Client: My target is a NadR/Ttd14 AAA domain-containing protein from Rhodobacterales, possibly just one domain of it.

Target sequence: MSDHFFVVTGGPGSGKTSLITELARRGLHTIPESGRAIIREEMAHGGDALPWADRMAYAERMLERDLRAYEDAQALSGPVIFDRGIPDIMGYLTLCRLPVPPHVAAAAKAARYNARVFLTPYWDEIFTQDTERKQTRAEAEATCAVMRETYTALGYKITELPCTDIASRADFVCRQLAS

Starting minibinder: QRKEKFRELFEALSKFEKEIRENNQGKFPGQEFFDQFVSRSKKVFADTDLDFTREDAIEVLERYFLDF

In silico complex, binder last:
């Protein structure tokens, strides 16, 4: 059990990356999401574990990387902020209409984070300004909803972040870490 | 400007993705798709001073296909 591990989840275009960057700038330990790393690794060696090719293999690679990150983070002192957690993989598979393999579900259940999960809610103002993203509003809202449902079903409590500037969001998170 | 070229590229990529899936019975030919995407992307940037690289293509695909 790792009470000092905190997940930040949510849909695309909700300001999560900017928040994680600001928390890291403040000196918090941050663990990057695995999806982009898998894409870069597969593209480097011509593999098919990709969201545009073999989505199940892509999810398996994310699980392997996230489990390693979870174990490596045990050596860190003080709060550790995870940019998405292992349960996000279940949410991804759900969004893709793919079955969640028993070992993925088991890993998500066994690798516990702090009961408080931060959620970046859909925020129309910043989402509509992000022109470098494929997802529609409906897809962004659905991702956010599926992640909320996935974490809630695993017994976590969702704390929605305010739709405010980056510094204020980070202040909010830091106050919650102290409680 | 750079922002407009990326928007143009994402629109082209959406059409290209649809075309590839239709021609391959819905399946996506991983490496072949990437090579064709690089080629098409260079055409989008052909009328600019910007140098579009293989690494740039990876970044675009990350933003386009990272669903969550």
């Amino acid at each position: 059990m790792s009470d000092h591990f905190f997940v930040v989840t949510g849909g695309p275009g909700s300001g999560k990356t900017s928040l994680i960057t600001e928390l890291a700038r403040r000196g918090l330990h941050t663990i990057p999401e695995s999806g982009r790393a898998i894409i870069r690794e597969e593209m480097a060696h011509g593999g098919d574990a990709l969201p545009w090719a073999d989505r199940m293999a892509y999810a398996e690679r994310m699980l392997e990387r996230d489990l390693r990150a979870y174990e490596d983070a045990q050596a860190l002192s003080g709060p550790v902020i995870f940019d998405r957690g292992i349960p996000d993989i279940m949410g991804y598979l759900t969004l893709c209409r793919l079955p969640v393999p028993p070992h993925v579900a088991a890993a998500a259940k066994a690798a516990r984070y702090n009961a408080r999960v931060f959620l970046t809610p859909y925020w129309d103002e910043i989402f509509t300004q992000d022109t470098e993203r494929k997802q529609t509003r409906a897809e962004a809202e659905a991702t956010c909803a599926v992640m909320r449902e996935t974490y809630t079903a695993l017994g976590y409590k969702i704390t929605e972040l305010p739709c405010t500037d980056i510094a204020s969001r980070a202040d909010f998170v830091c106050r919650q870490l102290a409680s | 400007q750079r922002k407009e070229k990326f928007r143009e590229l994402f629109e082209a990529l959406s059409k290209f993705e649809k075309e590839i899936r239709e021609n391959n019975q819905g399946k996506f030919p991983g490496q072949e798709f990437f090579d064709q995407f690089v080629s098409r992307s260079k055409k989008v940037f052909a009328d600019t001073d910007l140098d579009f690289t293989r690494e740039d293509a990876i970044e675009v695909l990350e933003r386009y296909f990272l669903d969550f």

Where is the site?

Consultant: It spans the target's helical R36, I39, R40 and M43, a loop bearing W52, another running from T131 to Q135, and a patch formed by R84, Y92 and M147. Every structure and outcome here is a computed estimate, not a measurement.

Client: In the first trial, do F10V and L66A improve the fit over the starting design, our initial reference?

Consultant: No, predicted binding is about unchanged. On the binder's first helix, V10 keeps the contact with target E132 and adds R133. On its third helix, A66 still touches target R36 but loses a backbone hydrogen bond to Q135, which binder D67 now makes. Smaller side chains seem tolerable here, but neither is carried forward.

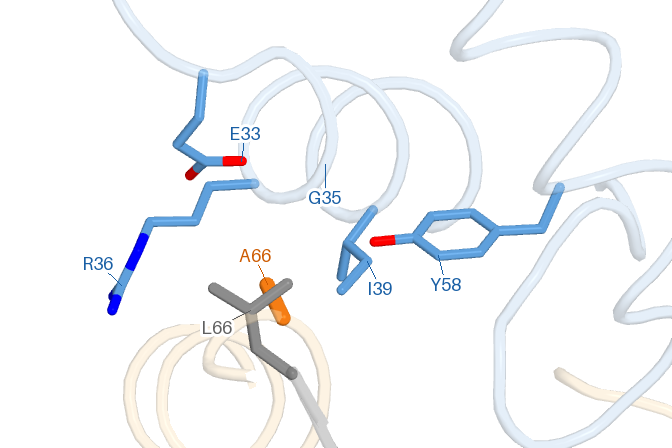
L66A beside target R36 and I39, with the old side chain gray, the new one orange and target residues blue. The close-ups each come from a single predicted structure, whose polar contacts are dashed; a bond that most other predictions lack is treated as absent in the text.

Client: Is the version with F33L, I58D, F65I and L66F a better binder than the reference?

Consultant: No, it is predicted to be far poorer, with no reliable placement on the target. In the reference, binder F33 and F65 lie against target W52, I58 against R40 and M43, and L66 against R36. Removing two rings and putting a charge beside methionine could disrupt that packing, but no single substitution can be blamed.

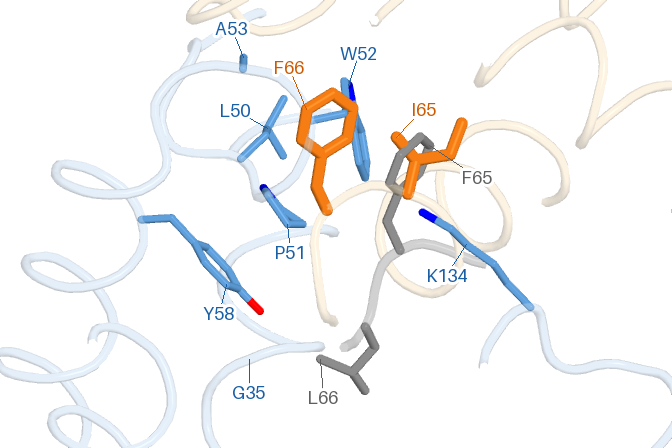
L66F and F65I laid onto the earlier design's pose, near target P51, W52 and Y58.

Client: Would ordering L61K give me a better binder?

Consultant: No, a far worse one is expected. L61, on the binder's third helix, packs against target W52, and the lysine variant has no dependable pose. A charged group probably suits this hydrophobic contact poorly.

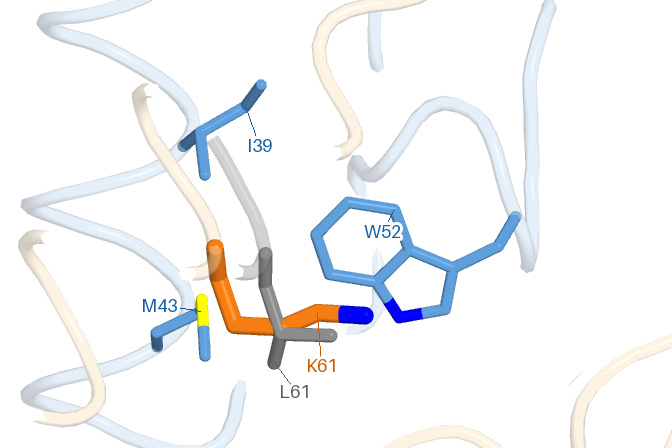
L61K with target I39, M43 and W52.

Client: Do F10L and F28L improve complementarity?

Consultant: No, modelled binding stays level. Binder L10 still meets target E132, and L28, in a binder loop, still meets W52. Leucine apparently stands in for both rings. New hydrogen bonds from binder G30 and Q31 bring no clear gain, so the reference stays.

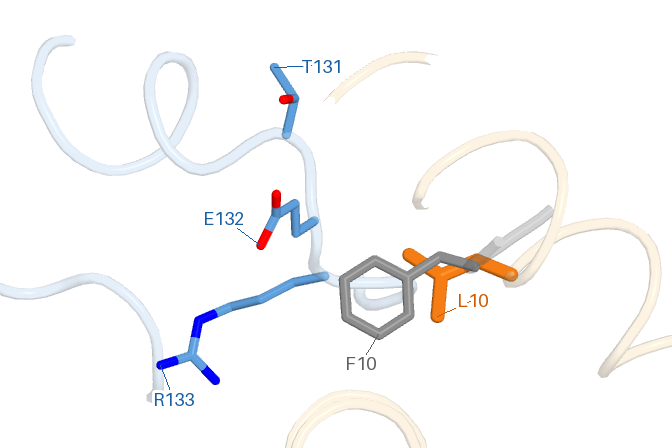
F10L beside target T131, E132 and R133.

Client: Is the K3R and F68Y version the better binder?

Consultant: No, the predictions put it on par, so we keep the reference. Binder R3 rests on target T131, which lysine only grazes. At the binder's tail, Y68 keeps the phenylalanine's contacts with target M62, R84, Y92 and M147 and adds a backbone hydrogen bond to R84, without evident benefit.

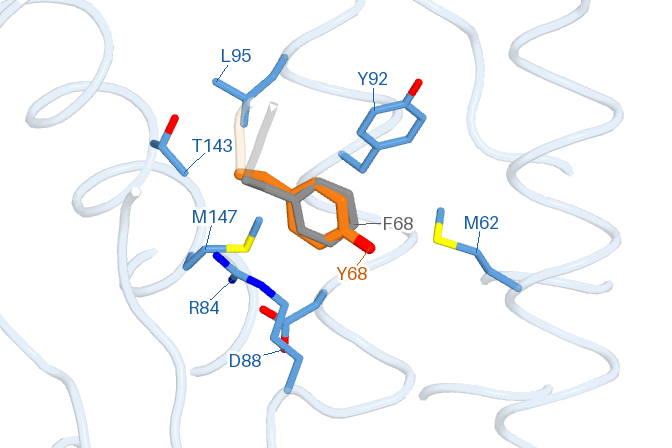
F68Y among target M62, R84, Y92 and M147.

Client: Would ordering L13V with R63D get me something better?

Consultant: Yes, a better binder by prediction, and it becomes the reference. Binder position 13 has no lasting target contact either way. R63, on the third helix, forms salt bridges with target D130 and E132 but sits near the like charge of R133. D63 pairs with target R36 instead. That exchange plausibly helps, despite some lost packing elsewhere, though it is not separated from L13V.

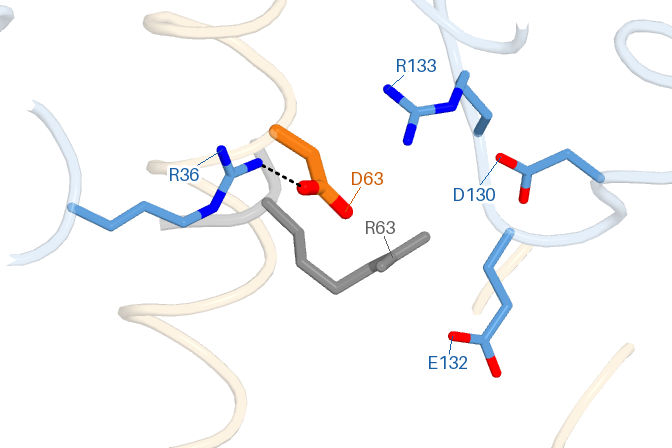
R63D with target R36, D130, E132 and R133.

Client: Do E11R, S14N, E62V and L66A improve the interface?

Consultant: Yes, predicted binding improves, and all four enter the reference. Binder R11 and N14 make no stable target contact. V62 gives up the glutamate's salt bridges to target R36 and R40 but packs against both and I39, probably using the arginines' nonpolar stems. A66 keeps only R36, whereas leucine also reaches target G35, I39 and Y58. Meanwhile, binder E59 pairs with target R40, and Y64 settles against K134 with a backbone hydrogen bond. The credit belongs to the set.

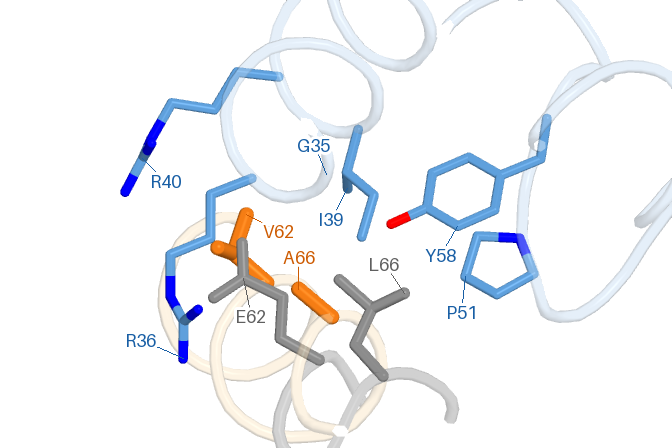
L66A and E62V near target R36, I39 and R40.

Client: Does the F34I and F68Y version beat that reference?

Consultant: No, it is computed to be poorer. I34, on the binder's second helix, still touches target M43, and Y68 stays in its patch but loses the backbone hydrogen bond to target R84. The pose shifts, taking binder F33 and L61 off target W52. F68Y is tolerated alongside K3R, which casts suspicion on F34I, but the background differs too.

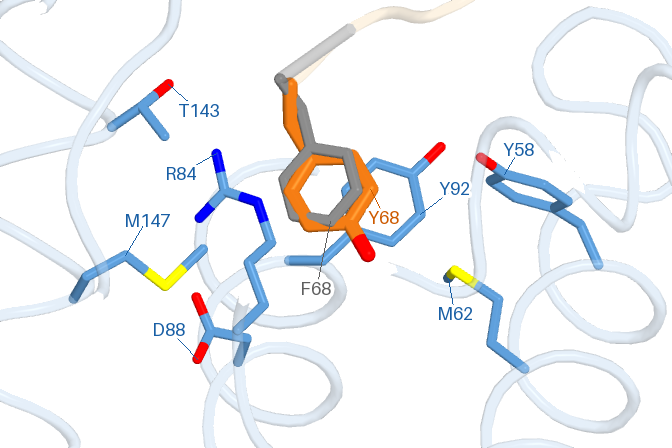
F68Y with target M62, R84, Y92 and M147.

Client: Would I do better ordering R21F, E59D, A66Y and F68H together?

Consultant: No, the prediction is far worse, with no trustworthy pose. R21F removes a side chain that hydrogen bonds to the backbone of target W52, and E59D shortens the partner of target R40. A66Y adds bulk beside target R36, while F68H puts a more polar ring against target Y92 and M147. Any of these could contribute.

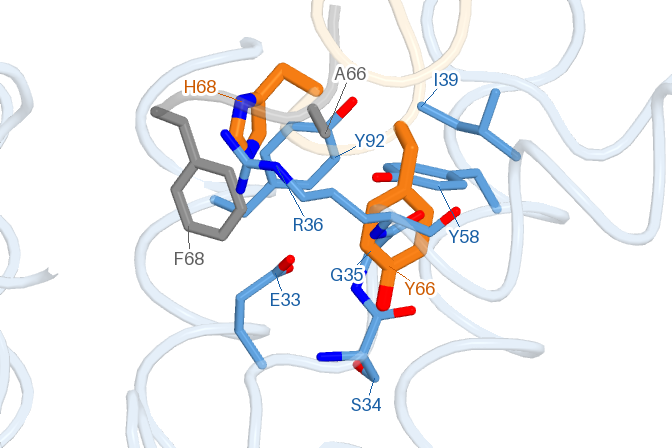
F68H and A66Y laid onto the earlier design's pose, near target R36, I39 and Y92.

Client: Does L61A improve the fit?

Consultant: No, predicted binding is much worse. Alanine touches target M43 but no longer W52, and binder R21 and Y64 lose their hydrogen bonds to the target. Taken with L61K, this suggests position 61 needs a side chain that is both nonpolar and large enough to reach the tryptophan.

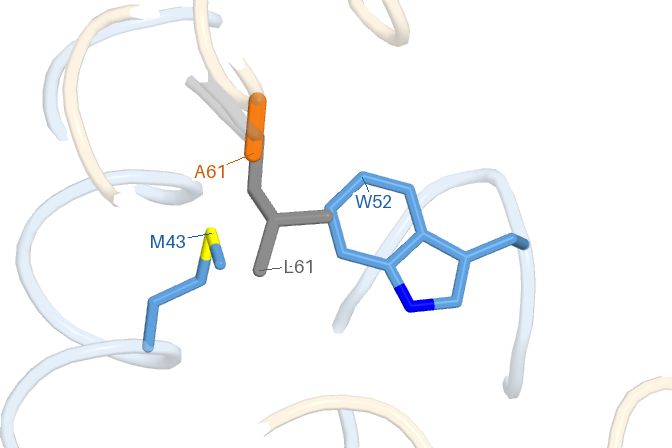
L61A with target M43 and W52.

Client: Is the A66F and F68L version a better binder?

Consultant: No, a far poorer one is expected. Binder F66 spreads over target E33, G35, R36 and I39, but L68 loses target M147 and the backbone hydrogen bond to R84. Binder R21, F33 and L61 all lose contact with target W52. Extra bulk at 66, a weaker anchor at 68, or both may be responsible.

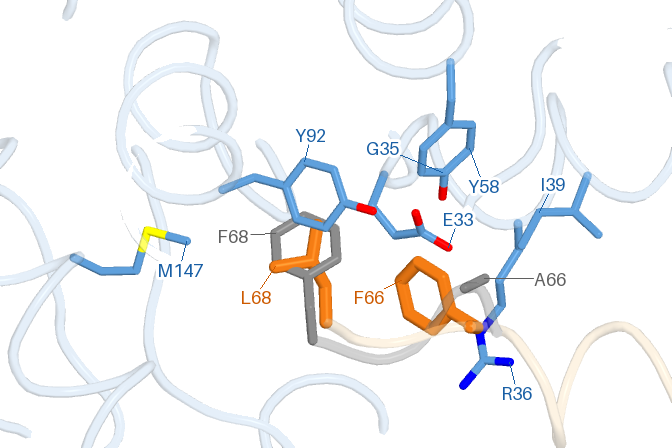
F68L and A66F near target R36, I39, Y92 and M147.

Client: Would ordering Y64F be an improvement?

Consultant: No, it is predicted to bind far worse. The ring, on the binder's third helix, still lies against target K134, but the backbone hydrogen bond there disappears, as does that between binder F68 and target R84. Only a hydroxyl is removed, and the contacts do not explain why it matters so much.

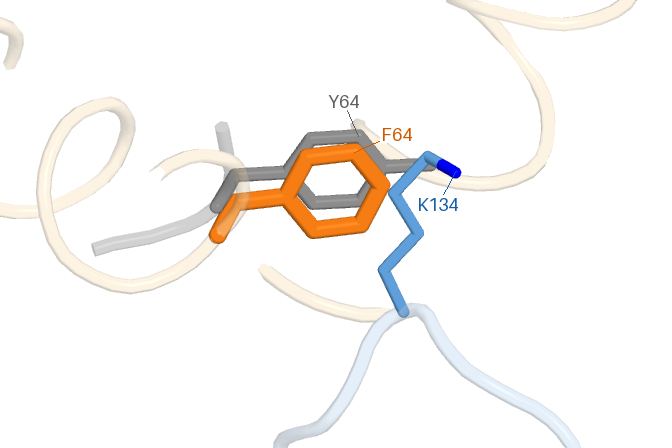
Y64F beside target K134.

Client: Does P29G improve complementarity?

Consultant: Yes, predicted binding improves greatly, making this the reference. The proline, in the loop before the binder's second helix, has no persistent target contact, and glycine merely brushes target D48. Nearby, however, binder Q31 gains packing on target M43 and a hydrogen bond to the G47 backbone, and binder I58 also meets M43. Glycine's flexibility probably lets this stretch sit closer.

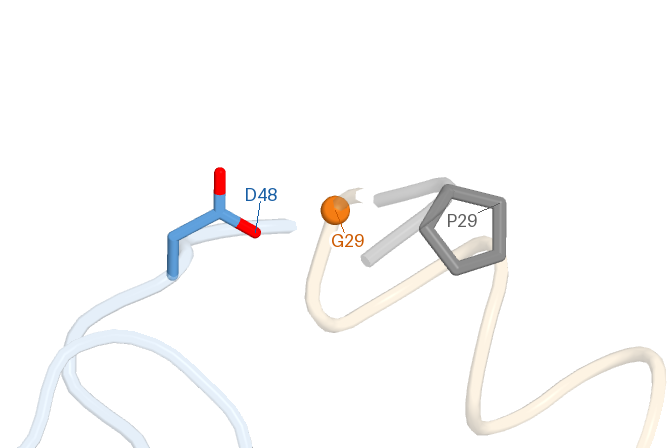
P29G near target D48.

Client: Is the K18R version better than the reference?

Consultant: No, they are modelled as on par, and K18 stays. Neither side chain at this first-helix position holds a contact with the target, and the charge is the same.

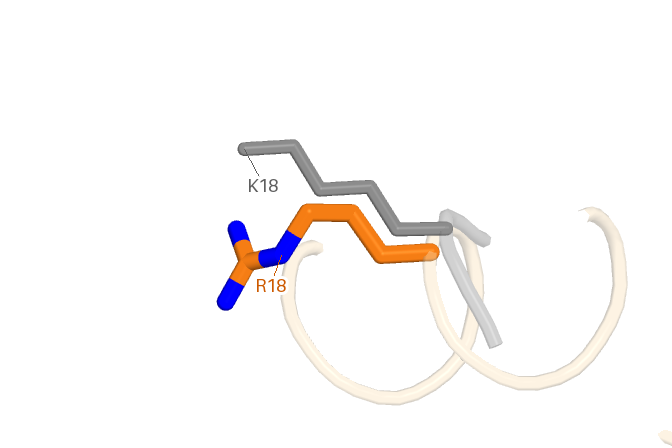
K18R, with no target residue close enough to be drawn.

Client: Would ordering F10G, G30A, I58M and D67E give me a better binder?

Consultant: No, a worse one by prediction. Binder G10 hardly reaches target E132, R133 and K134, where phenylalanine packs. A30 keeps its backbone hydrogen bonds and adds packing on target D48 and L50, yet neighboring binder Q31 loses its hold on target M43, G46 and G47. M58 still meets target M43, and E67 switches its salt bridge from target R133 to R36. The losses at binder positions 10 and 31 are plausible causes, but nothing isolates them.

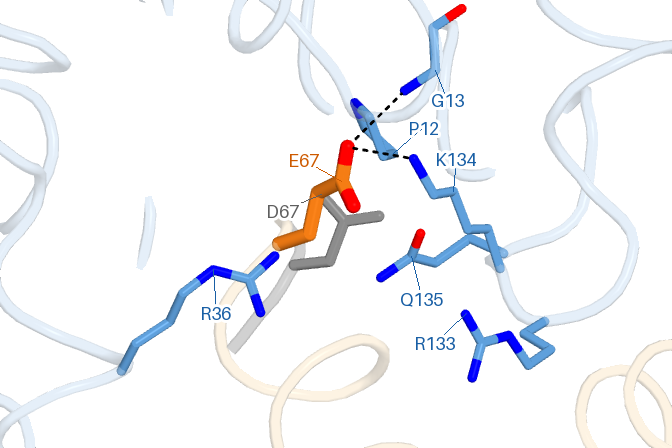
D67E with target P12, R36, R133, K134 and Q135.

Client: Which design is best overall?

Consultant: The P29G reference, which also carries E11R, L13V, S14N, E62V, R63D and L66A. It is predicted to bind far better than the start, with a confidently modelled interface.

Final sequence: QRKEKFRELFRAVNKFEKEIRENNQGKFGGQEFFDQFVSRSKKVFADTDLDFTREDAIEVLVDYFADF

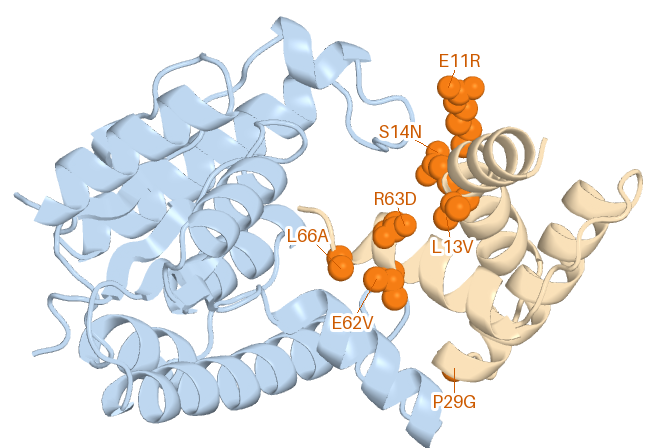
The final complex, with the target pale blue, the binder pale orange and side chains that differ from the start as orange spheres.

Client: What does this target want from a binder?

Consultant: The predictions favor hydrophobic packing around target W52 from binder F33, L61 and F65, with F34 and I58 against target M43. They favor glycine at binder position 29, with G30 and Q31 hydrogen bonding to the adjacent target loop, and tyrosine at 64 against target K134. F68 fills the patch at target R84, Y92 and M147, while F10 covers target E132, though valine or leucine seems tolerable at 10.

Facing target R36 and R40, the favored combination is compact V62 and A66 with acidic E59 and D63, although their individual contributions are unresolved and the D63 salt bridge does not persist in the best design.

Avoid lysine or alanine at binder position 61 and phenylalanine at 64, each predicted to be very costly alone. Be wary of aromatics at 66 and of histidine or leucine at 68, which appear only in combinations predicted to fare far worse.